# Ranking antibody variants against a cupin domain-containing protein

Our target is a bacterial cupin domain-containing protein: MVIKELLEKLETSPIPVAGALHAGENFRVLVLAFKKGMILKEHKAHTPGKLTVVNGRVVYTEGEKKIPLSVYEHTDIPLGIPHTVEALEDSVCFLTQG

Our starting antibody Fv, numbered sequentially along each chain, is: VH: QVQLVQSGAEVKKPGASVKVSCKAFGYISGSDDAHWVRQAPGQGLEWVGWIQMDLSWTRYAQKFQGRVTMTRDTSISTAYMELSRLRSDDTAVYYCARFGFVGRKLRSSWGQGTMVTVSS VL: DIQMTQSPSSVSASVGDRVTIACQASQYIDDLLNWYQQRPGKAPQLLIYKASKLASGVPSRFSGSGSGTDFTLTINSLQPEDFATYYCQQRKEFPLTFGGGTKLEIK

Predicted starting complex, target first:
Amino acid sequence: MVIKELLEKLETSPIPVAGALHAGENFRVLVLAFKKGMILKEHKAHTPGKLTVVNGRVVYTEGEKKIPLSVYEHTDIPLGIPHTVEALEDSVCFLTQG
Amino acid sequence: QVQLVQSGAEVKKPGASVKVSCKAFGYISGSDDAHWVRQAPGQGLEWVGWIQMDLSWTRYAQKFQGRVTMTRDTSISTAYMELSRLRSDDTAVYYCARFGFVGRKLRSSWGQGTMVTVSS
Amino acid sequence: DIQMTQSPSSVSASVGDRVTIACQASQYIDDLLNWYQQRPGKAPQLLIYKASKLASGVPSRFSGSGSGTDFTLTINSLQPEDFATYYCQQRKEFPLTFGGGTKLEIK
């Protein structure tokens, strides 16, 4: 019930919420959930990953590069580079690493 | 039901650092972050900061910015708070807390608290 | 930072009484307010979240109301275990500030 529980936690969160959906020895799948207008402020990935939108719509920003992502679209998140994700509508994303 | 167990009391001199641990036992759904809250003797609660356990996102109250570092080790389900350049007014009980769901209702789980005493 | 002001700072009451505790935010926080109970010598515990929702395991004699800047915790029919200190906390924006607390004492 991870996704449903994260959506409930999102109702009382000032920022996007995240949690592990599944993990193995060499991989993780994280769920990120956003309310419309929420911005995940610049941070640096400690592990390279792929951000995939499973519901809603976001804009991924890395330096001068802005990548709009709608449902089922994805982008790579490189190691150690500052970025932001802004939700243009209520959104759920998977972050896969490994 | 998650149980949080914190490291033991510490006595420190001004200028030193302290690192408090908070280990989780069991599972509570949606408990993917940890908050740190302190309470000086006879005083109210003060939010210190927060860490997201999977991605290591952190937020600190401004008065601790530059002196506090929150980390975690997911392999042992443990969150850490390190506070440096300790002052006498950092004397407090430091609590860790996690929030998750039982059914459709939120529940908090708190460690037992770690007394940090800063004296010369 | 959003400042949270609780009133009264202490209240004396008897078992069976109804008690109301107020919390005021320095700016609009929607309904993003939690209430906590802290018994002497114990860690705090969540009572109410999102202004009015009961946390798991909390008796129905506790209720919360309010939105915007003004919030109320009500305890109906006080029990001996309810003598504790109560804190509000806003969850609208970091830092997640607490009110100063209200100590509920037995009369």

The structures and binding effects we discuss, however plausible, are computed rather than measured.

## Round 1

We begin with VH Asp54 to Phe and VL Phe94 to Leu. The aspartate holds target Arg28 by a salt bridge and a backbone hydrogen bond, and rests against target Leu30. VL Phe94 covers target Pro14 and Ile15.

In this mutant, predicted binding is enhanced, and it becomes our template, the best design so far. VH Phe54 lies across target Ala20, Arg28 and Leu30, while VL Leu94 keeps its predecessor's partners. Broader nonpolar cover or an easier fit for leucine may help, but we cannot separate them.

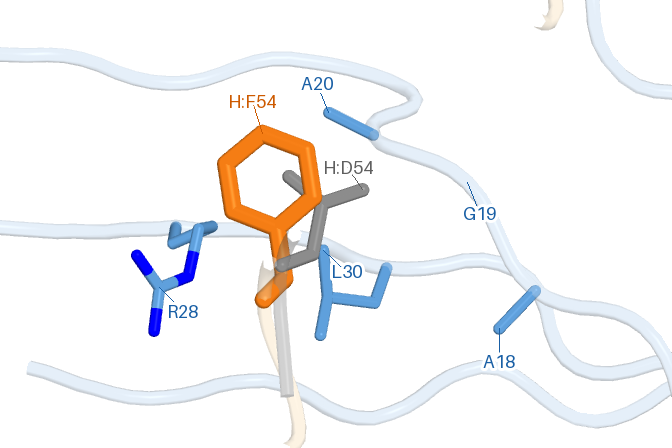
VH Asp54 to Phe near target Ala20, Arg28 and Leu30, with the old side chain gray, the new one orange and target residues blue. Each close-up shows one of several predicted models, with close polar atoms joined by dashes; a bond that most other predictions lack is treated as absent in the text.

## Round 2

Next come VH Leu55 to Lys and VH Arg104 to Tyr. The leucine sits against target Leu30, and the arginine grazes target Glu8.

The computed verdict: strongly destabilizing for binding. VH Lys55 forms a salt bridge with target Glu42, but lies among target Ala18, Leu30, Leu32 and Leu95. The tyrosine makes little contact. Putting a charge in such greasy surroundings may cost more than the bridge repays.

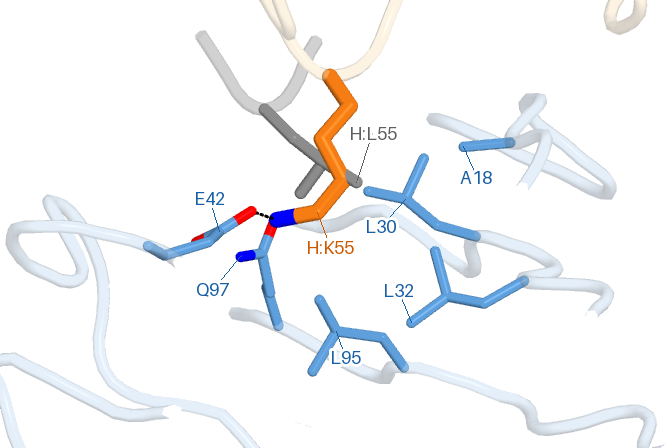
VH Leu55 to Lys among target Leu30, Leu32, Glu42 and Leu95.

## Round 3

Now consider VH Asp33 to Ser and VL Lys53 to Asp. The original residues form salt bridges with target Lys9 and Glu8, respectively.

The pair is predicted to weaken binding greatly. Neither replacement keeps a steady contact. The likely cost is lost charge pairing along this target helix, with VL Asp53 also bringing an acid toward an acid.

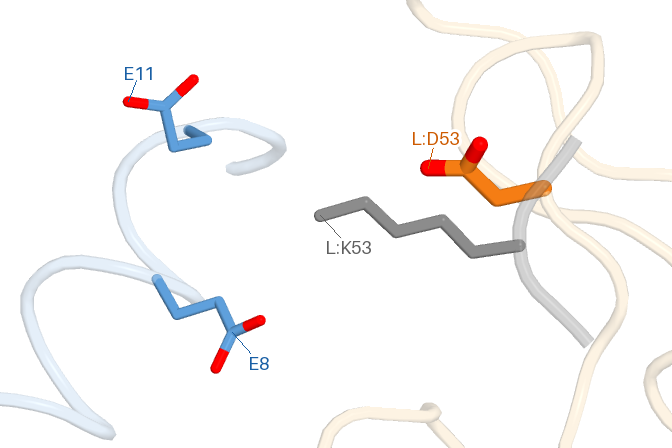
VL Lys53 to Asp beside target Glu8 and Glu11.

## Round 4

We try VH Arg59 to Lys and VH Phe101 to Leu. The arginine contacts target Ile15 and hydrogen-bonds to the backbone of target Ile39. The phenylalanine spans target Glu5, Glu8 and Lys9.

This mutant's modelled binding is diminished. The lysine keeps target Ile15 but drops the hydrogen bond, and the leucine no longer covers target Lys9. Shorter reach at either site could explain the loss.

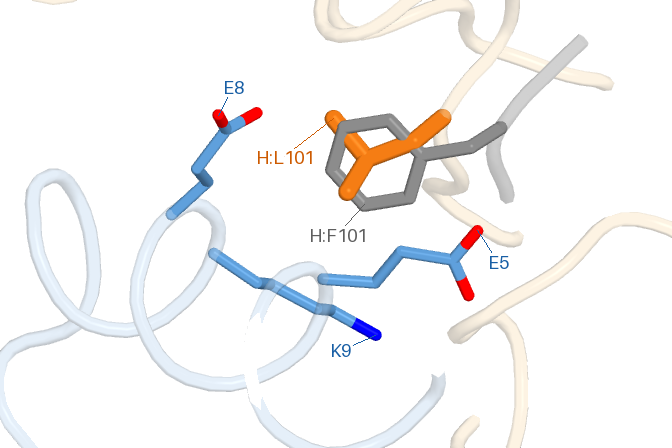
VH Phe101 to Leu with target Glu5, Glu8 and Lys9.

## Round 5

Take VH Asp32 to Arg with VL Arg91 to Leu. The aspartate touches target Gly19 and hydrogen-bonds to the backbone of target Ala20. VL Arg91 bonds to the backbone of target Thr12.

The predicted verdict is severely destabilizing for binding. Both replacements merely brush the target, and those bonds disappear, as does the bridge from VL Lys53 to target Glu8. The disturbance seems to spread beyond the mutated sites.

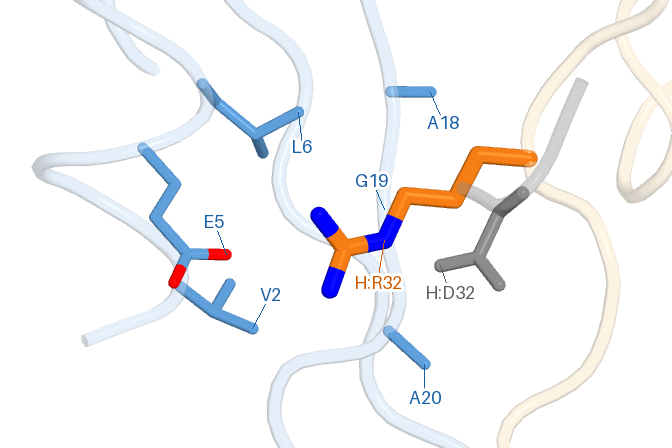
VH Asp32 to Arg near target Ala18, Gly19 and Ala20.

## Round 6

Here we make VH Trp50 to Val and VH Trp57 to Val. The first tryptophan leans on target Ile15, and the second on target Pro16, Ala18, Leu32, Leu40 and His43.

Together they strengthen predicted binding, and both enter the template. VH Val50 hardly reaches target Ile15, while VH Val57 settles against target Leu40, Lys41 and His43. Elsewhere, VH Arg104 gains a salt bridge to target Glu8. Several contacts are lost, so perhaps removing bulk lets the loops sit more comfortably.

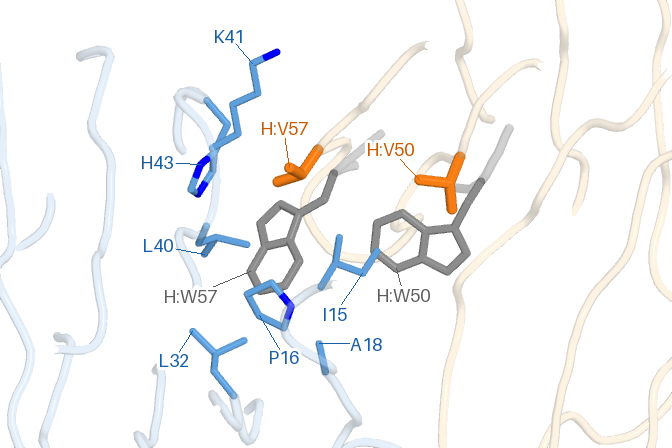
VH Trp50 to Val and Trp57 to Val with target Ile15, Leu40, Lys41 and His43.

## Round 7

On this template we test VH Tyr27 to Phe and VH Asp32 to Ile. The tyrosine has no lasting target contact, and the aspartate now only skims target Ala18.

The mutant's expected binding is sharply diminished. VH Ile32 actually packs against target Ala18, and VH Phe27 stays clear. The contacts explain little here, though either polar group might support the loop's shape.

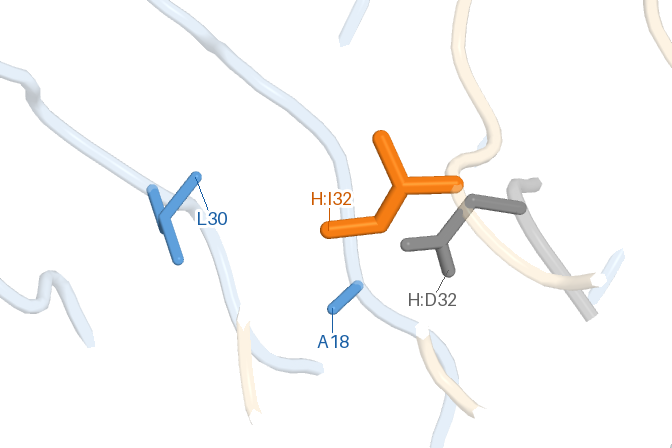
VH Asp32 to Ile near target Ala18 and Leu30.

## Round 8

Our next mutations are VH Phe54 to Tyr and VL Leu94 to Phe. VH Phe54 covers target Ala18, Gly19, Ala20 and Leu30, and the leucine meets target Pro14.

The change is computed to be strongly destabilizing for binding. The tyrosine reaches target Arg28 and VL Phe94 adds target Ile15, but VH Leu55 loses target Leu30. Extra bulk at either site may unsettle the packing.

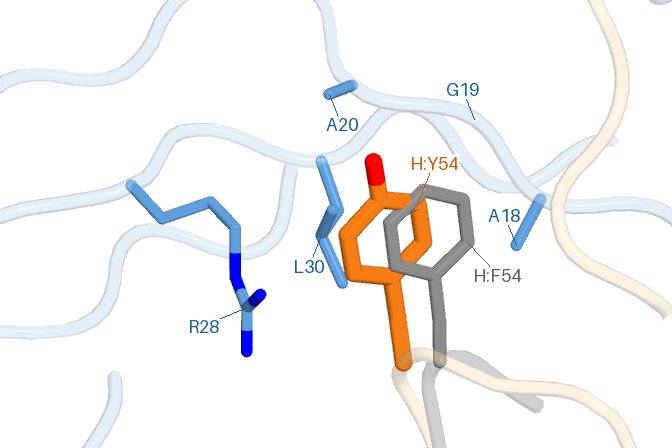
VH Phe54 to Tyr with target Gly19, Ala20, Arg28 and Leu30.

## Round 9

What about VH Ser29 to Lys and VH Val57 to Lys? The serine hydrogen-bonds to target Glu5, and the valine contacts target Leu40, Lys41 and His43.

These mutations greatly weaken modelled binding. VH Lys29 touches target Glu5 without the hydrogen bond. VH Lys57 keeps target Leu40 and bonds to the backbone of target Lys41, but leaves target His43. Long, flexible chains may fit poorly where compact ones sat.

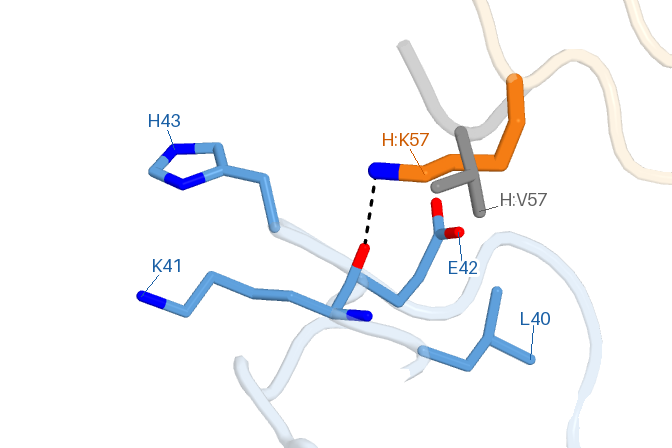
VH Val57 to Lys beside target Leu40, Lys41 and His43.

## Round 10

We turn to VH Ser31 to Asn and VL Leu96 to Asn. The serine lightly touches target Leu6, Lys9 and Ala18, while the leucine rests on target Pro14.

For this mutant, predicted binding is much diminished. Both asparagines make only glancing contact. One plausible cost is that a polar amide replaces leucine against the nonpolar proline ring.

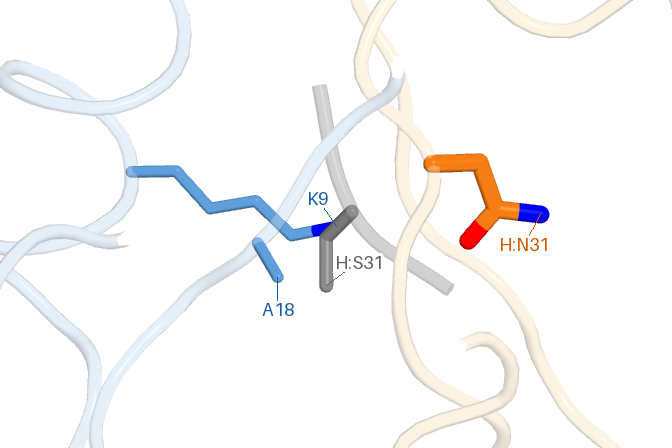
VH Ser31 to Asn near target Lys9 and Ala18.

## Round 11

Now we pair VH Gly30 to Val with VL Arg91 to Trp. The glycine grazes target Glu5, Lys9 and Ala18, and the arginine bonds to the backbone of target Thr12.

The computed verdict: roughly neutral for binding, so the template stays. Both new residues make faint contact. The arginine's bond goes, as does the backbone bond from VH Phe99 to target Lys9, suggesting that neither is essential.

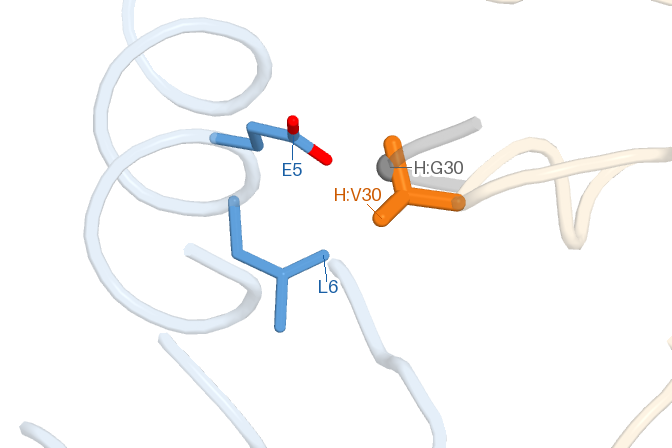
VH Gly30 to Val beside target Glu5 and Leu6.

## Round 12

Next are VH Phe54 to Asp and VL Arg91 to Val. The ring lies over target Ala18 through Ala20 and Leu30, and the arginine again bonds to target Thr12.

The pair leaves predicted binding about unchanged. VH Asp54 contacts target Leu30 and recovers its salt bridge to target Arg28, while the valine scarcely engages. Charge pairing may substitute for ring packing, so we should hesitate to credit round 1 to VH Phe54 alone.

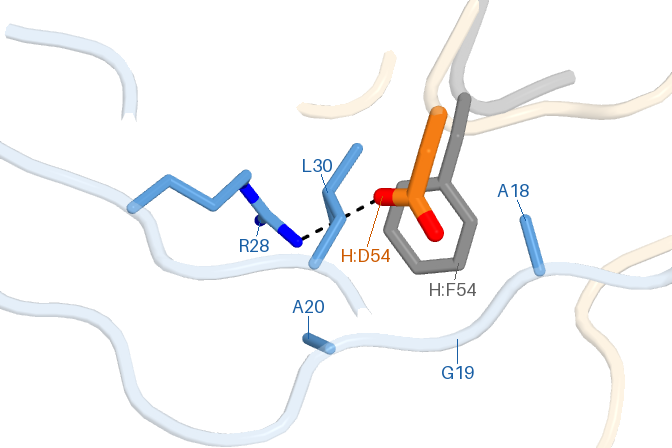
VH Phe54 to Asp with target Ala20, Arg28 and Leu30.

## Round 13

Consider VH Asp32 to Lys and VH Leu55 to Phe. The aspartate skims target Ala18, and the leucine nestles against target Leu30 and Leu95.

This mutant shows greatly diminished computed binding. The lysine remains peripheral, while VH Phe55 meets target Leu32, Leu40, His43 and Leu95 and leaves target Leu30. The ring may be too large, although the missing aspartate is also suspect, given rounds 5 and 7.

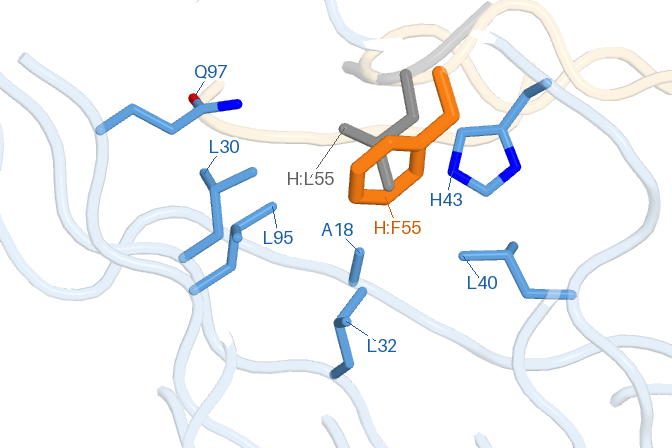
VH Leu55 to Phe among target Leu30, Leu32, Leu40, His43 and Leu95.

## Round 14

We combine VH Phe99 to Tyr with VL Arg91 to Val. The phenylalanine's backbone bonds to target Lys9, and the arginine bonds to the backbone of target Thr12.

The modelled verdict is essentially neutral for binding, and we keep the template. Both bonds give way to light contact. As in round 11, the interface apparently manages without them.

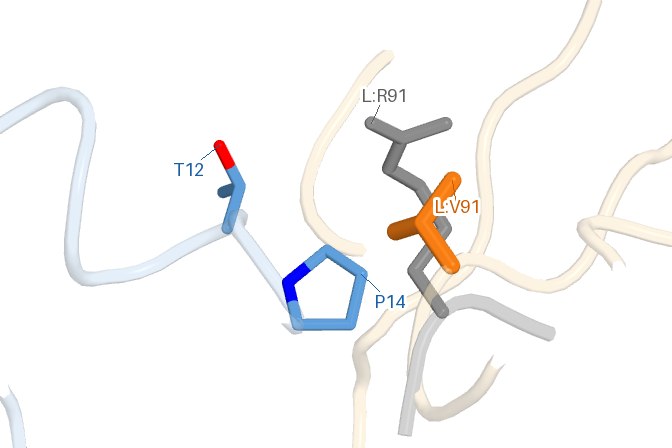
VL Arg91 to Val near target Thr12 and Pro14.

## Round 15

Here the mutations are VL Leu32 to Lys and VL Leu94 to Met. The first leucine brushes target Glu11 and Thr12, and the second sits on target Pro14.

They are expected to weaken binding. The lysine bonds to the backbone of target Glu11 and lies against target Thr12, while the methionine keeps target Pro14. However, VH Phe54, Leu55 and Val57 each lose some packing, which may outweigh the local gain.

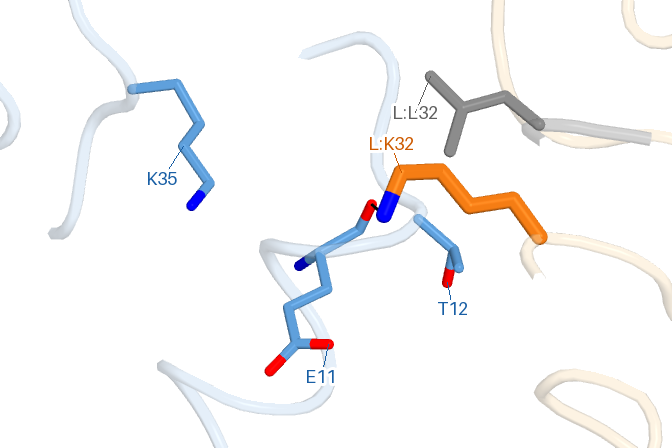
VL Leu32 to Lys beside target Glu11 and Thr12.

## Round 16

Now take VH Val57 to Trp and VH Phe99 to Tyr. The valine meets target Leu40, Lys41 and His43, and the phenylalanine's backbone bonds to target Lys9.

The mutant's predicted binding is diminished. The tryptophan adds target Ile15 and a bond to the backbone of target Lys41, while the tyrosine only grazes target Lys9. Since that tyrosine is tolerated in round 14, tryptophan's bulk is the likelier cause.

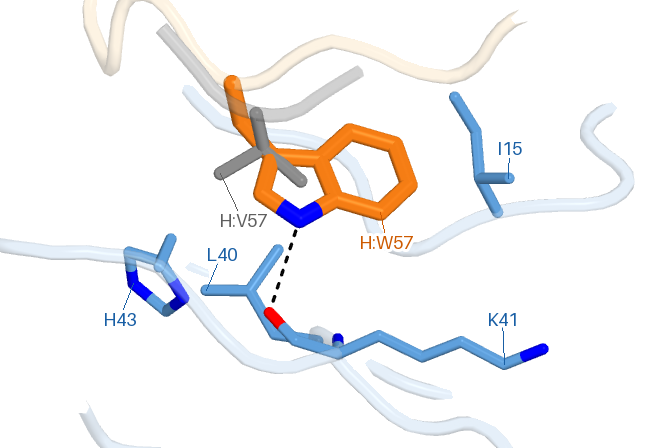
VH Val57 to Trp with target Ile15, Leu40, Lys41 and His43.

## Round 17

We try VH Gly30 to Ser with VL Leu32 to Lys. The glycine has faint contact with target Glu5, Lys9 and Ala18, as does the leucine with target Glu11 and Thr12.

The computed verdict: stabilizing for binding, and both join the template. VH Ser30 hydrogen-bonds to target Glu5 and, through its backbone, to target Lys9. VL Lys32 engages target Glu11 and Thr12 as before, and VL Tyr49 gains a bond to target Glu8. A richer polar network along the helix probably helps. The contrast with round 15 suggests that the lysine's companion mutation matters.

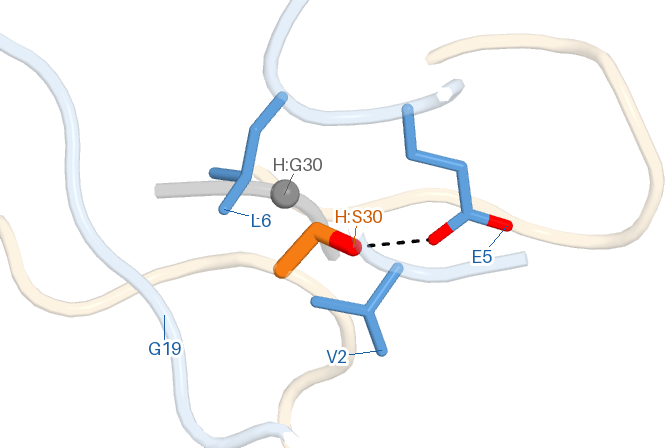
VH Gly30 to Ser near target Val2, Glu5 and Leu6.

## Round 18

We make VH Arg59 to Ile and VL Leu96 to Ile. The arginine lies against target Ile15 and the like-charged target Lys41, and bonds to the backbone of target Ile39. The leucine contacts target Pro14.

The pair greatly weakens predicted binding. Both isoleucines keep those packing partners, but the arginine's hydrogen bond vanishes, along with backbone bonds from VH Asp32 and Thr58. These losses probably outweigh any relief from charge repulsion.

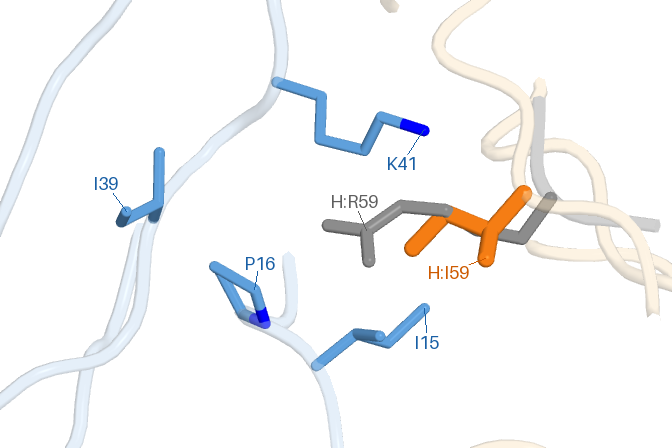
VH Arg59 to Ile with target Ile15, Ile39 and Lys41.

## What this target wants

The best design is the template from round 17, predicted to bind far better than the start. It carries VH Gly30 to Ser, Trp50 to Val, Asp54 to Phe and Trp57 to Val, plus VL Leu32 to Lys and Phe94 to Leu.

Its sequence is: VH: QVQLVQSGAEVKKPGASVKVSCKAFGYISSSDDAHWVRQAPGQGLEWVGVIQMFLSVTRYAQKFQGRVTMTRDTSISTAYMELSRLRSDDTAVYYCARFGFVGRKLRSSWGQGTMVTVSS VL: DIQMTQSPSSVSASVGDRVTIACQASQYIDDKLNWYQQRPGKAPQLLIYKASKLASGVPSRFSGSGSGTDFTLTINSLQPEDFATYYCQQRKELPLTFGGGTKLEIK

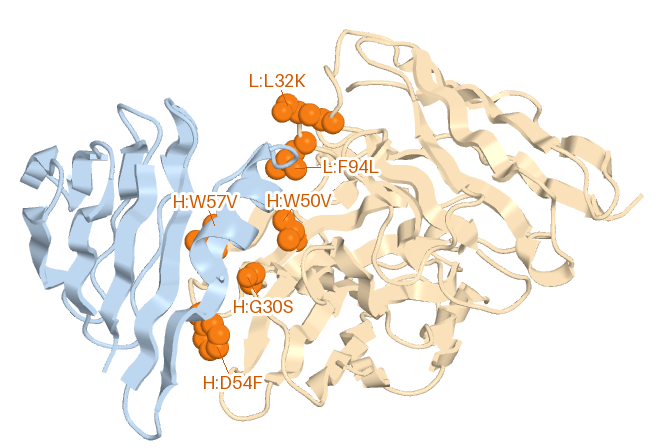
The whole final complex, with the target pale blue, the binder pale orange and side chains that differ from the start as orange spheres.

Because mutations come in pairs, our lessons about single positions remain inferences. Along the target helix bearing Glu5, Glu8, Lys9 and Glu11, the predictions favor hydrogen bonds and complementary charges: a small hydroxyl at VH 30, aspartate at VH 33, and lysines at VL 32 and 53. The ring of VH Phe101 adds cover, and the unmutated VL Lys50 pairs with target Glu11.

On the nonpolar patches, they favor moderate size: leucines at VL 94 and 96 against target Pro14, leucine at VH 55 against target Leu30 and Leu32, and valines at VH 50 and 57. They also favor keeping VH Asp32 and Arg59, both of which bond to the target's backbone. VH 54 appears to accept phenylalanine or aspartate, and VL 91 and VH 99 tolerate some change.

The predictions argue against lysine or large rings at VH 55 and 57, a polar residue at VL 96, and breaking the charge pairs at VH 33 and VL 53. Overall, they favor a binder that matches the helix's charges and covers the neighboring nonpolar surface without crowding it.